The target, a DUF1827 family protein from an unclassified Ligilactobacillus: MHLVDVTNSYADQIHRELVTTPLRFIQVYTLGNSLVTHRRGATEDTVAITNRHRPVTPAELAYIREHLFAPTQSPVMARKGATITLTAERCA

The starting antibody Fv: VH: EVQLVESGGGVVQPGGSLRLSCVASGFTIRNNFINWVRQAPGKGLEWVAFVLIKSNLDYYAESVRGRFTISRDDSKNTVFLQMDSLRPEDTAIYYCAKPGSGVGGRYLLNLLAHWGQGTLVTVSS VL: QSALTQPASVSGSPGQSITISCTGTSSDVEAYDFVSWYRQHPGEAPKAIIFDVSNRPSGISNRFSGSKFGNTASLTISGLQAEDEADYYCAAIDPVVEWLFGGGTKVTVL

The site lay mostly on the target's strands, where a hydrophobic patch of Ile26, Val28 and Leu35 sat among threonines and the basic residues Arg24, Arg39, Arg52 and Lys80. Target loops around Thr7 and Ala42 extended it. Antibody residues here carry a heavy-chain or light-chain label and are numbered sequentially along each chain. Every structure and every effect on binding was computed, and none was measured.

The first candidate had glycine in place of heavy-chain Asp58, leucine in place of heavy-chain Tyr107 and threonine in place of light-chain Ser27. On the target, the aspartate had formed a salt bridge with Arg52, the tyrosine had paired backbones with Thr7 and lain against Asn8 and Ser9, and the serine had made a backbone hydrogen bond to Arg39. Computed binding went down, leaving the starting design as the incumbent, the best so far. No reliable pose emerged. Losing the salt bridge may have hurt, but the mutations could not be judged separately.

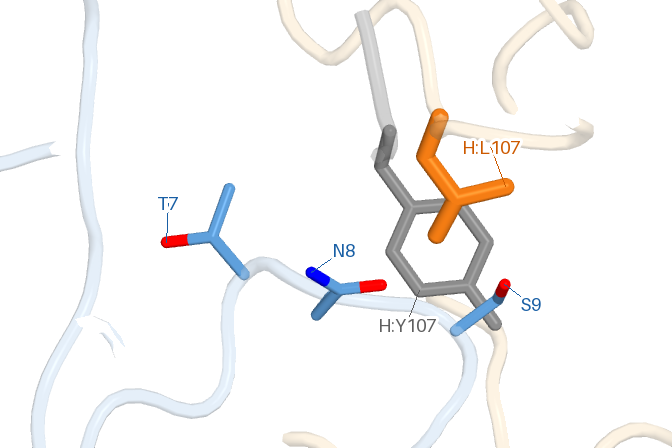
Leucine (orange) in place of heavy-chain Tyr107 (gray), overlaid on the earlier pose beside target Thr7, Asn8 and Ser9 (blue). Dashes in these pictures mark polar contacts in a single prediction; some don't hold up in repeat predictions, and the text doesn't count them.

Next came lysine in place of light-chain Ile93, a CDR-L3 residue that had rested on target Ile26 and made a backbone hydrogen bond to target Arg39. This was a poorer predicted binder and was dropped. Its placement was uncertain, though a positive charge would plausibly be unwelcome between a hydrophobic side chain and an arginine.

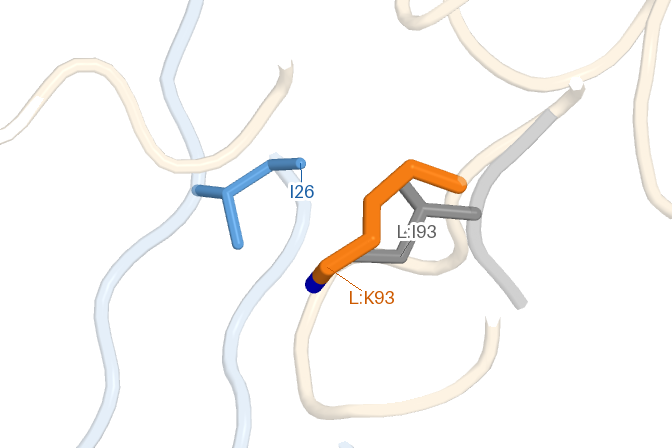
Lysine in place of light-chain Ile93, overlaid on the earlier pose with target Ile26.

The third candidate combined arginine in place of heavy-chain Ser55, serine in place of heavy-chain Leu57 and phenylalanine in place of heavy-chain Tyr107. The original serine had grazed target Val6 and Thr30, the leucine had covered target Thr30 and Leu35, and the tyrosine had followed the target's Thr7 loop. Together the mutations were predicted to destabilize the complex, and none was kept. Without a dependable pose, lost leucine packing and crowding by arginine were only possible explanations.

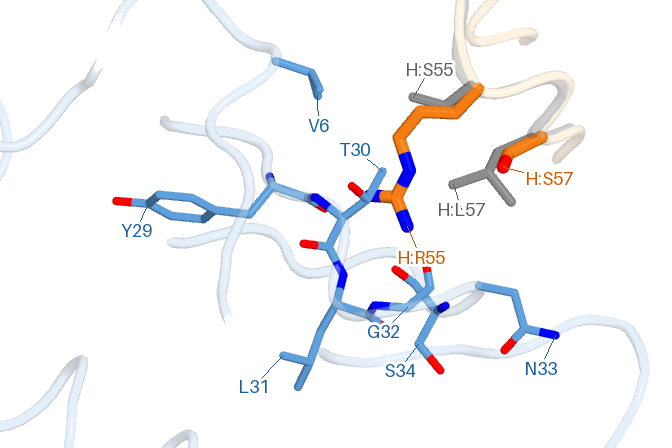
Serine and arginine in place of heavy-chain Leu57 and Ser55, overlaid on the earlier pose near target Val6 and Thr30.

Another candidate carried methionine in place of heavy-chain Tyr107, isoleucine in place of light-chain Glu30 and tyrosine in place of light-chain Pro95. The old tyrosine had lain along target Thr7 to Ser9, the glutamate had lacked a steady partner, and the proline had touched target Thr46 and Thr85. Computed binding went up, and this became the incumbent.

The methionine kept the backbone pairing with target Thr7 and packed against it, while the isoleucine reached target Thr46. The new tyrosine spread over target Thr46, Ala48, Lys80 and Thr85 and made a backbone hydrogen bond to target Thr37. The pose shifted too: among other changes, heavy-chain Tyr59 met target Leu35 and Arg52, and light-chain Ser27 and Ala31 lost their backbone bonds to the target. Broader light-chain coverage of the strands probably helped, although no mutation could take sole credit.

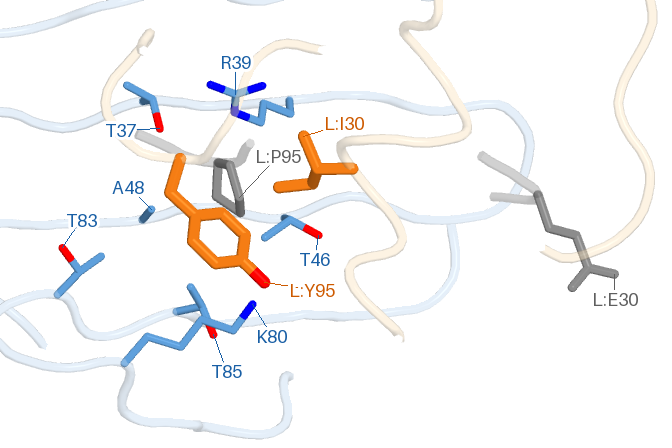
Tyrosine and isoleucine in place of light-chain Pro95 and Glu30, with target Thr37, Thr46, Ala48, Lys80 and Thr85.

Alanine in place of heavy-chain Gly104 altered a CDR-H3 position that had no lasting target contact. Predicted binding was essentially unchanged, so the glycine stayed. The added methyl only brushed target Tyr10, presumably burying too little surface to matter.

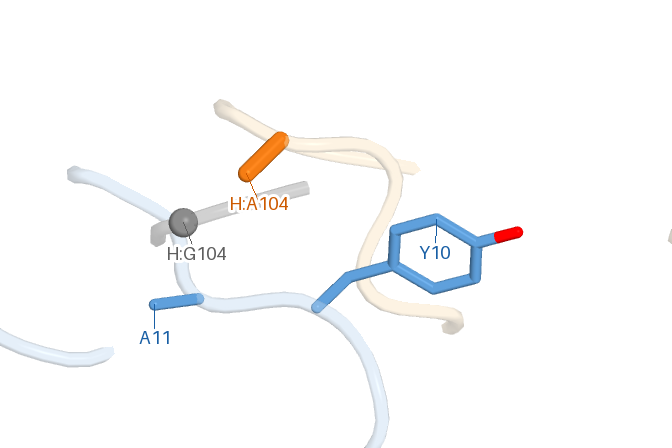
Alanine in place of heavy-chain Gly104 near target Tyr10 and Ala11, with the old binder overlaid on the new pose.

In CDR-H1, serine went in place of heavy-chain Asn31, which by then only skimmed target Ser9. The candidate was neither a better nor a poorer predicted binder and was set aside. Serine settled more closely against the same residue, but one small polar side chain apparently served as well as another.

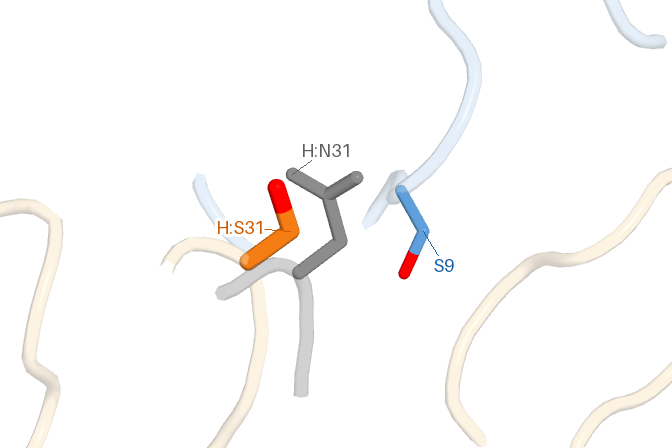
Serine in place of heavy-chain Asn31, beside target Ser9.

Leucine in place of light-chain Val97 lengthened a CDR-L3 side chain that had scarcely reached target Leu35 and Thr37. The mutation was predicted to stabilize the complex and was carried forward. Leucine packed against both residues and target Val28 as well. Elsewhere, light-chain Val96 gained contact with target Thr83, and heavy-chain Leu109 lost its contact with target Thr7. The extra carbon likely let the side chain fill space over the hydrophobic patch that valine had left open.

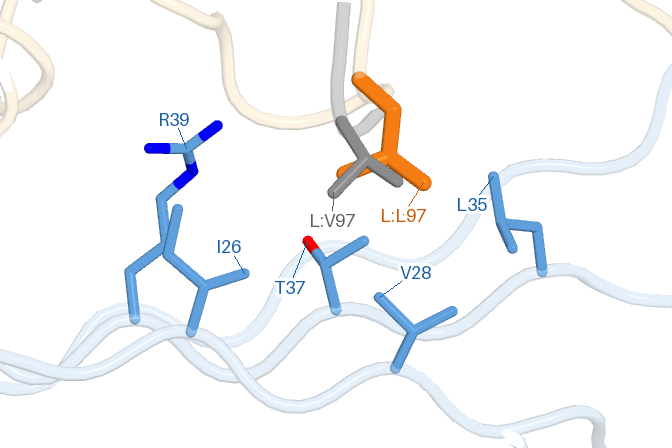
Leucine in place of light-chain Val97, with target Ile26, Val28, Leu35 and Thr37.

Phenylalanine in place of light-chain Tyr95 removed the hydroxyl from a residue lying on target Ala48, Lys80, Thr83 and Thr85. Computed binding held level, and the incumbent kept its tyrosine. Phenylalanine preserved the backbone bond to target Thr37 and contacted target Arg39, Thr46, Ala48 and Thr85, suggesting that the hydroxyl was dispensable.

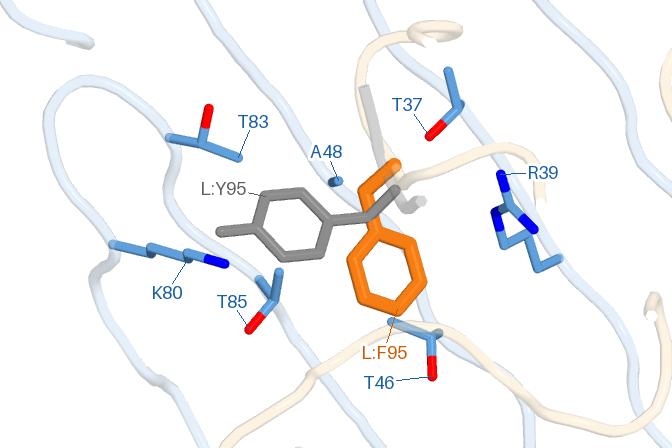
Phenylalanine in place of light-chain Tyr95, among target Arg39, Thr46, Ala48, Lys80 and Thr85.

Methionine was then tried in place of heavy-chain Asn110, which had leaned on target Ile26 from CDR-H3. It made no appreciable difference to predicted binding and was not retained. Methionine touched the same isoleucine. Light-chain Asp52 gained a salt bridge with target Arg24, while light-chain Ile30 and Tyr95 lost contact with target Thr46 and Lys80, respectively, so gains and losses may have cancelled.

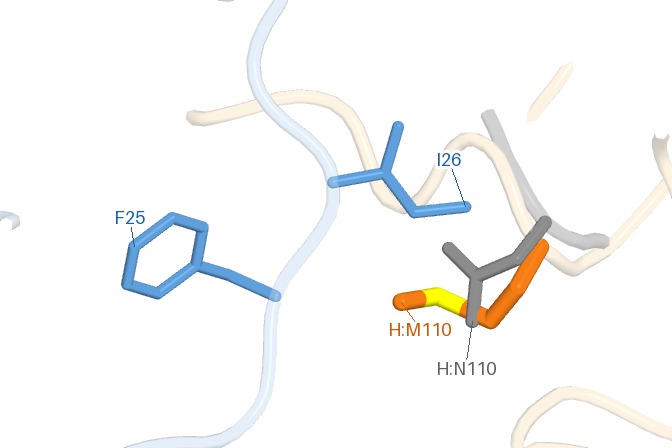
Methionine in place of heavy-chain Asn110, with target Phe25 and Ile26.

Leucine in place of light-chain Ala31 enlarged a CDR-L1 residue that had made only glancing contact with target Arg39. The result was a better predicted binder and the new incumbent. Leucine now lay against the arginine, whose long aliphatic stem offers a surface for nonpolar packing. That apparently outweighed the contacts lost between light-chain Tyr95 and target Lys80 and between light-chain Val96 and target Thr83.

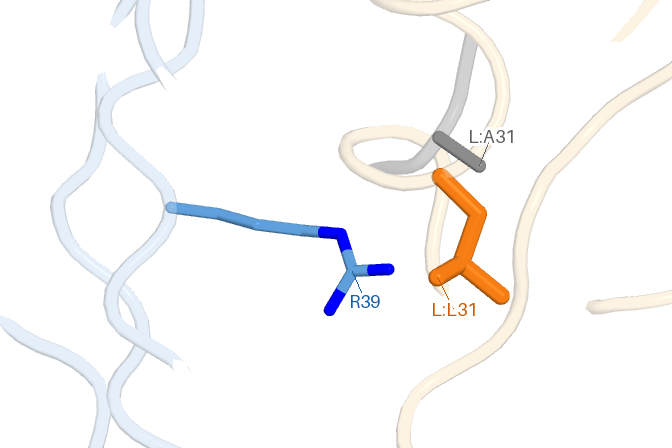
Leucine in place of light-chain Ala31, beside target Arg39.

The next candidate had tyrosine in place of light-chain Leu31 and tryptophan in place of light-chain Tyr95. The outgoing leucine had covered target Arg39, and the outgoing tyrosine target Thr46, Ala48 and Thr85. Computed binding hardly moved, and the incumbent stood. Those contacts survived, with tryptophan also reaching target Arg39, Lys80 and Thr83. The contacts did not explain why this wider footprint brought no gain.

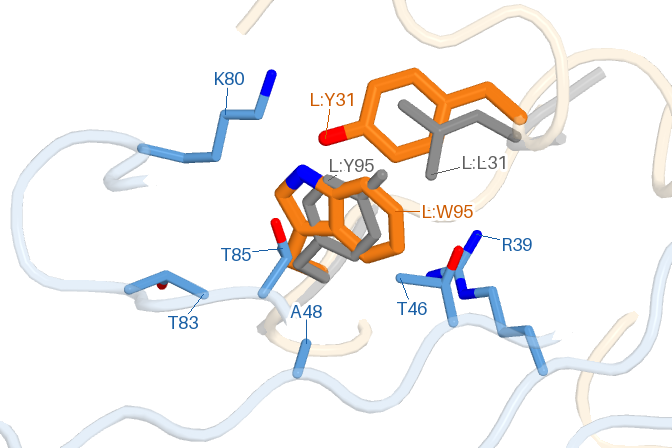
Tryptophan and tyrosine in place of light-chain Tyr95 and Leu31, with target Arg39, Thr46, Lys80 and Thr83.

Aspartate in place of heavy-chain Tyr59 arrived with serine in place of light-chain Ile93. The tyrosine, in CDR-H2, had rested on target Leu35 and Arg52, while the isoleucine had retained only its backbone bond to target Arg39. The pair was predicted to stabilize the complex, and both entered the incumbent.

Aspartate formed a salt bridge with target Arg52, and serine added a hydrogen bond to target Arg39 while keeping the backbone one. Heavy-chain Leu109 also gained packing against target Ile26, as did light-chain Phe34 against target Arg40. Giving each arginine a polar partner was the likely benefit, consistent with the earlier setback from lysine at light-chain position 93, but neither mutation was tested alone.

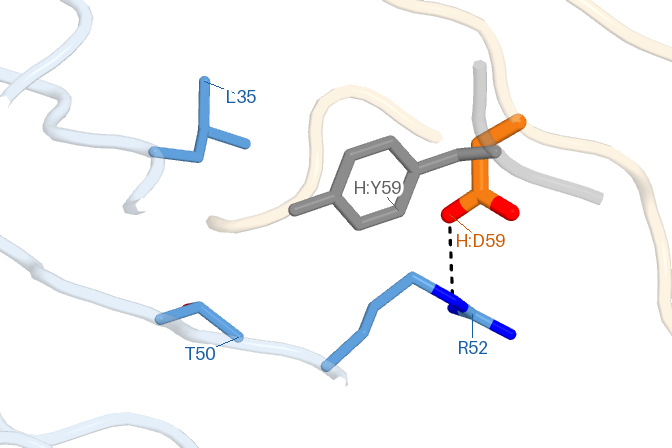
Aspartate in place of heavy-chain Tyr59, with target Leu35, Thr50 and Arg52.

Histidine in place of heavy-chain Phe33 changed the CDR-H1 ring that had sat on target Val28. Computed binding went down sharply, and phenylalanine remained. The candidate could not be placed with confidence, but a smaller, more polar ring probably made a poor cover for the hydrophobic valine.

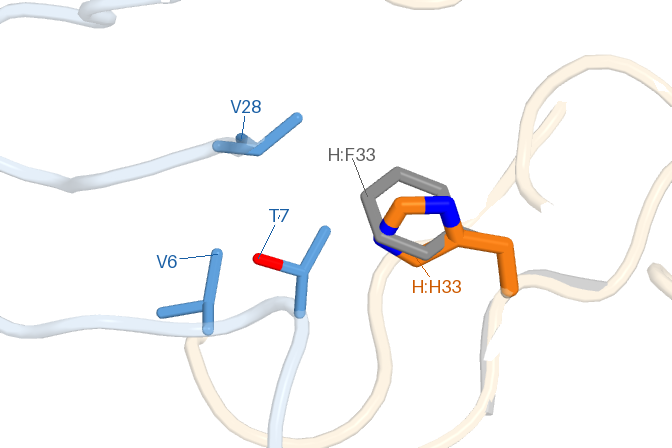
Histidine in place of heavy-chain Phe33, overlaid on the earlier pose with target Val6, Thr7 and Val28.

Aspartate went in place of heavy-chain Ser55, a CDR-H2 residue in marginal contact with target Val6 and Thr30. This was a much poorer predicted binder and was discarded. No trustworthy pose showed why. Perhaps the carboxylate had to shed water beside those uncharged residues without finding a compensating partner.

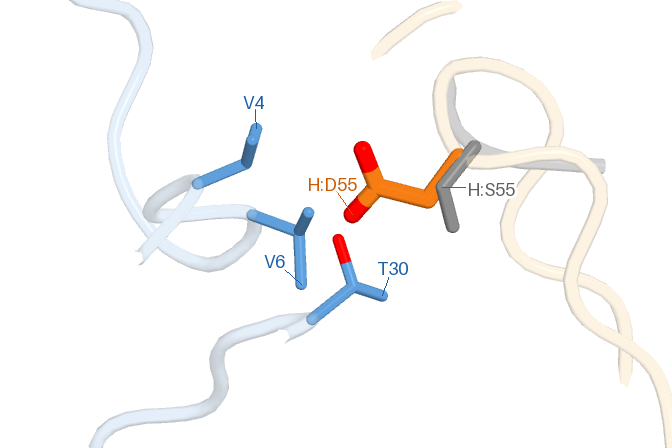
Aspartate in place of heavy-chain Ser55, overlaid on the earlier pose with target Val4, Val6 and Thr30.

Tyrosine in place of light-chain Asp33 was paired with glutamate in place of light-chain Asp52. Both aspartates had made backbone hydrogen bonds to target Arg24, and the former had also nestled against target Gly41 and Ala42, bonding to the alanine's backbone. The mutations were predicted to destabilize the complex severely, and both were rejected. The new contacts were unresolved. A bulky ring may have fitted badly against that target loop, though the longer glutamate could also have contributed.

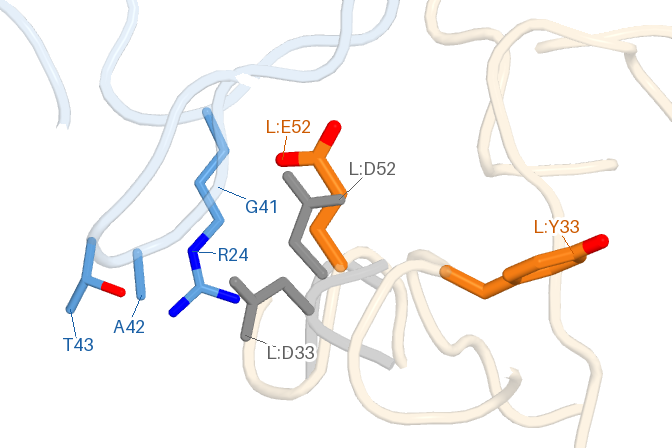
Tyrosine and glutamate in place of light-chain Asp33 and Asp52, overlaid on the earlier pose with target Arg24, Gly41 and Ala42.

Glutamate in place of light-chain Phe34 exchanged a CDR-L1 residue that had spanned target Arg24 to Ile26 and Arg39 to Gly41. Computed binding fell steeply, leaving the incumbent unchanged. Although no convincing pose was found, the result suggested that nearby positive charges could not repay the loss of broad aromatic packing.

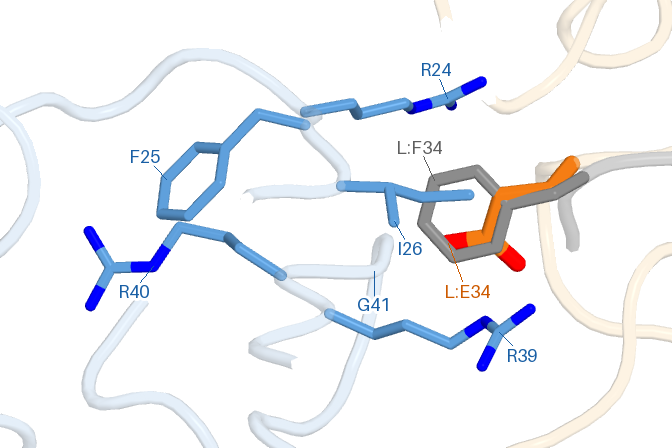
Glutamate in place of light-chain Phe34, with target Arg24 to Ile26 and Arg39 to Gly41.

A further candidate put threonine in place of heavy-chain Met107 and tyrosines in place of light-chain Asp33 and Asp52. The methionine had touched target Thr7, and the aspartates between them had engaged target Arg24, Gly41 and Ala42. It was a far poorer predicted binder and was not adopted. Its pose was unreliable. Both candidates with tyrosine at light-chain position 33 had now fared badly, which cast suspicion on that mutation without isolating it.

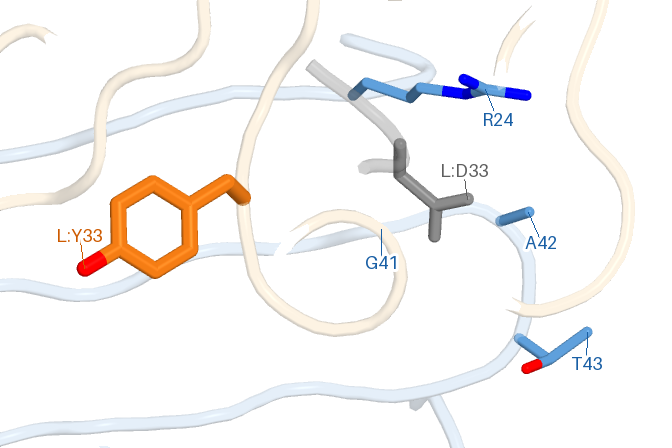
Tyrosine in place of light-chain Asp33, overlaid on the earlier pose with target Arg24, Gly41, Ala42 and Thr43.

The best design overall therefore carried heavy-chain Asp59 and Met107 with light-chain Ile30, Leu31, Ser93, Tyr95 and Leu97. It was a far better predicted binder than the starting antibody, and its interface was modelled with confidence.

Its sequence: VH: EVQLVESGGGVVQPGGSLRLSCVASGFTIRNNFINWVRQAPGKGLEWVAFVLIKSNLDDYAESVRGRFTISRDDSKNTVFLQMDSLRPEDTAIYYCAKPGSGVGGRMLLNLLAHWGQGTLVTVSS VL: QSALTQPASVSGSPGQSITISCTGTSSDVILYDFVSWYRQHPGEAPKAIIFDVSNRPSGISNRFSGSKFGNTASLTISGLQAEDEADYYCAASDYVLEWLFGGGTKVTVL

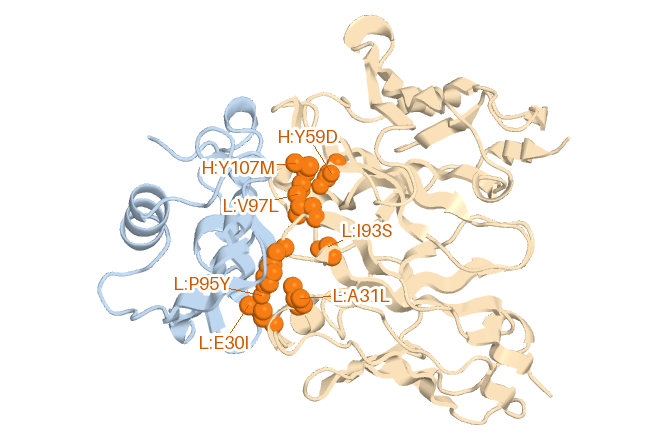
The whole final complex, with the target pale blue, the binder pale orange and the side chains that differ from the start as orange spheres.

Against this target, the predictions favored nonpolar cover for the strands: leucine at light-chain 97 over target Val28 and Leu35, and phenylalanines at heavy-chain 33 and light-chain 34 over target Val28 and Ile26, respectively. Light-chain 31 benefited from a side chain long enough to lie against target Arg39. Light-chain 95 accepted tyrosine, phenylalanine or, alongside another mutation, tryptophan, with no evident reward for extra bulk. Light-chain Ile30 and heavy-chain Met107 added packing, though their support came only from a combined change.

Around that core, the predictions favored short polar partners for the target's arginines: heavy-chain Asp59 for Arg52, light-chain Ser93 for Arg39, and light-chain Asp33 and Asp52 near Arg24. They argued against polar replacements for either phenylalanine, lysine at light-chain 93, aspartate at heavy-chain 55, and larger residues in place of that light-chain aspartate pair. Even on this basic surface, added negative charge appeared to help predicted binding only where it met a specific partner and left the central packing intact.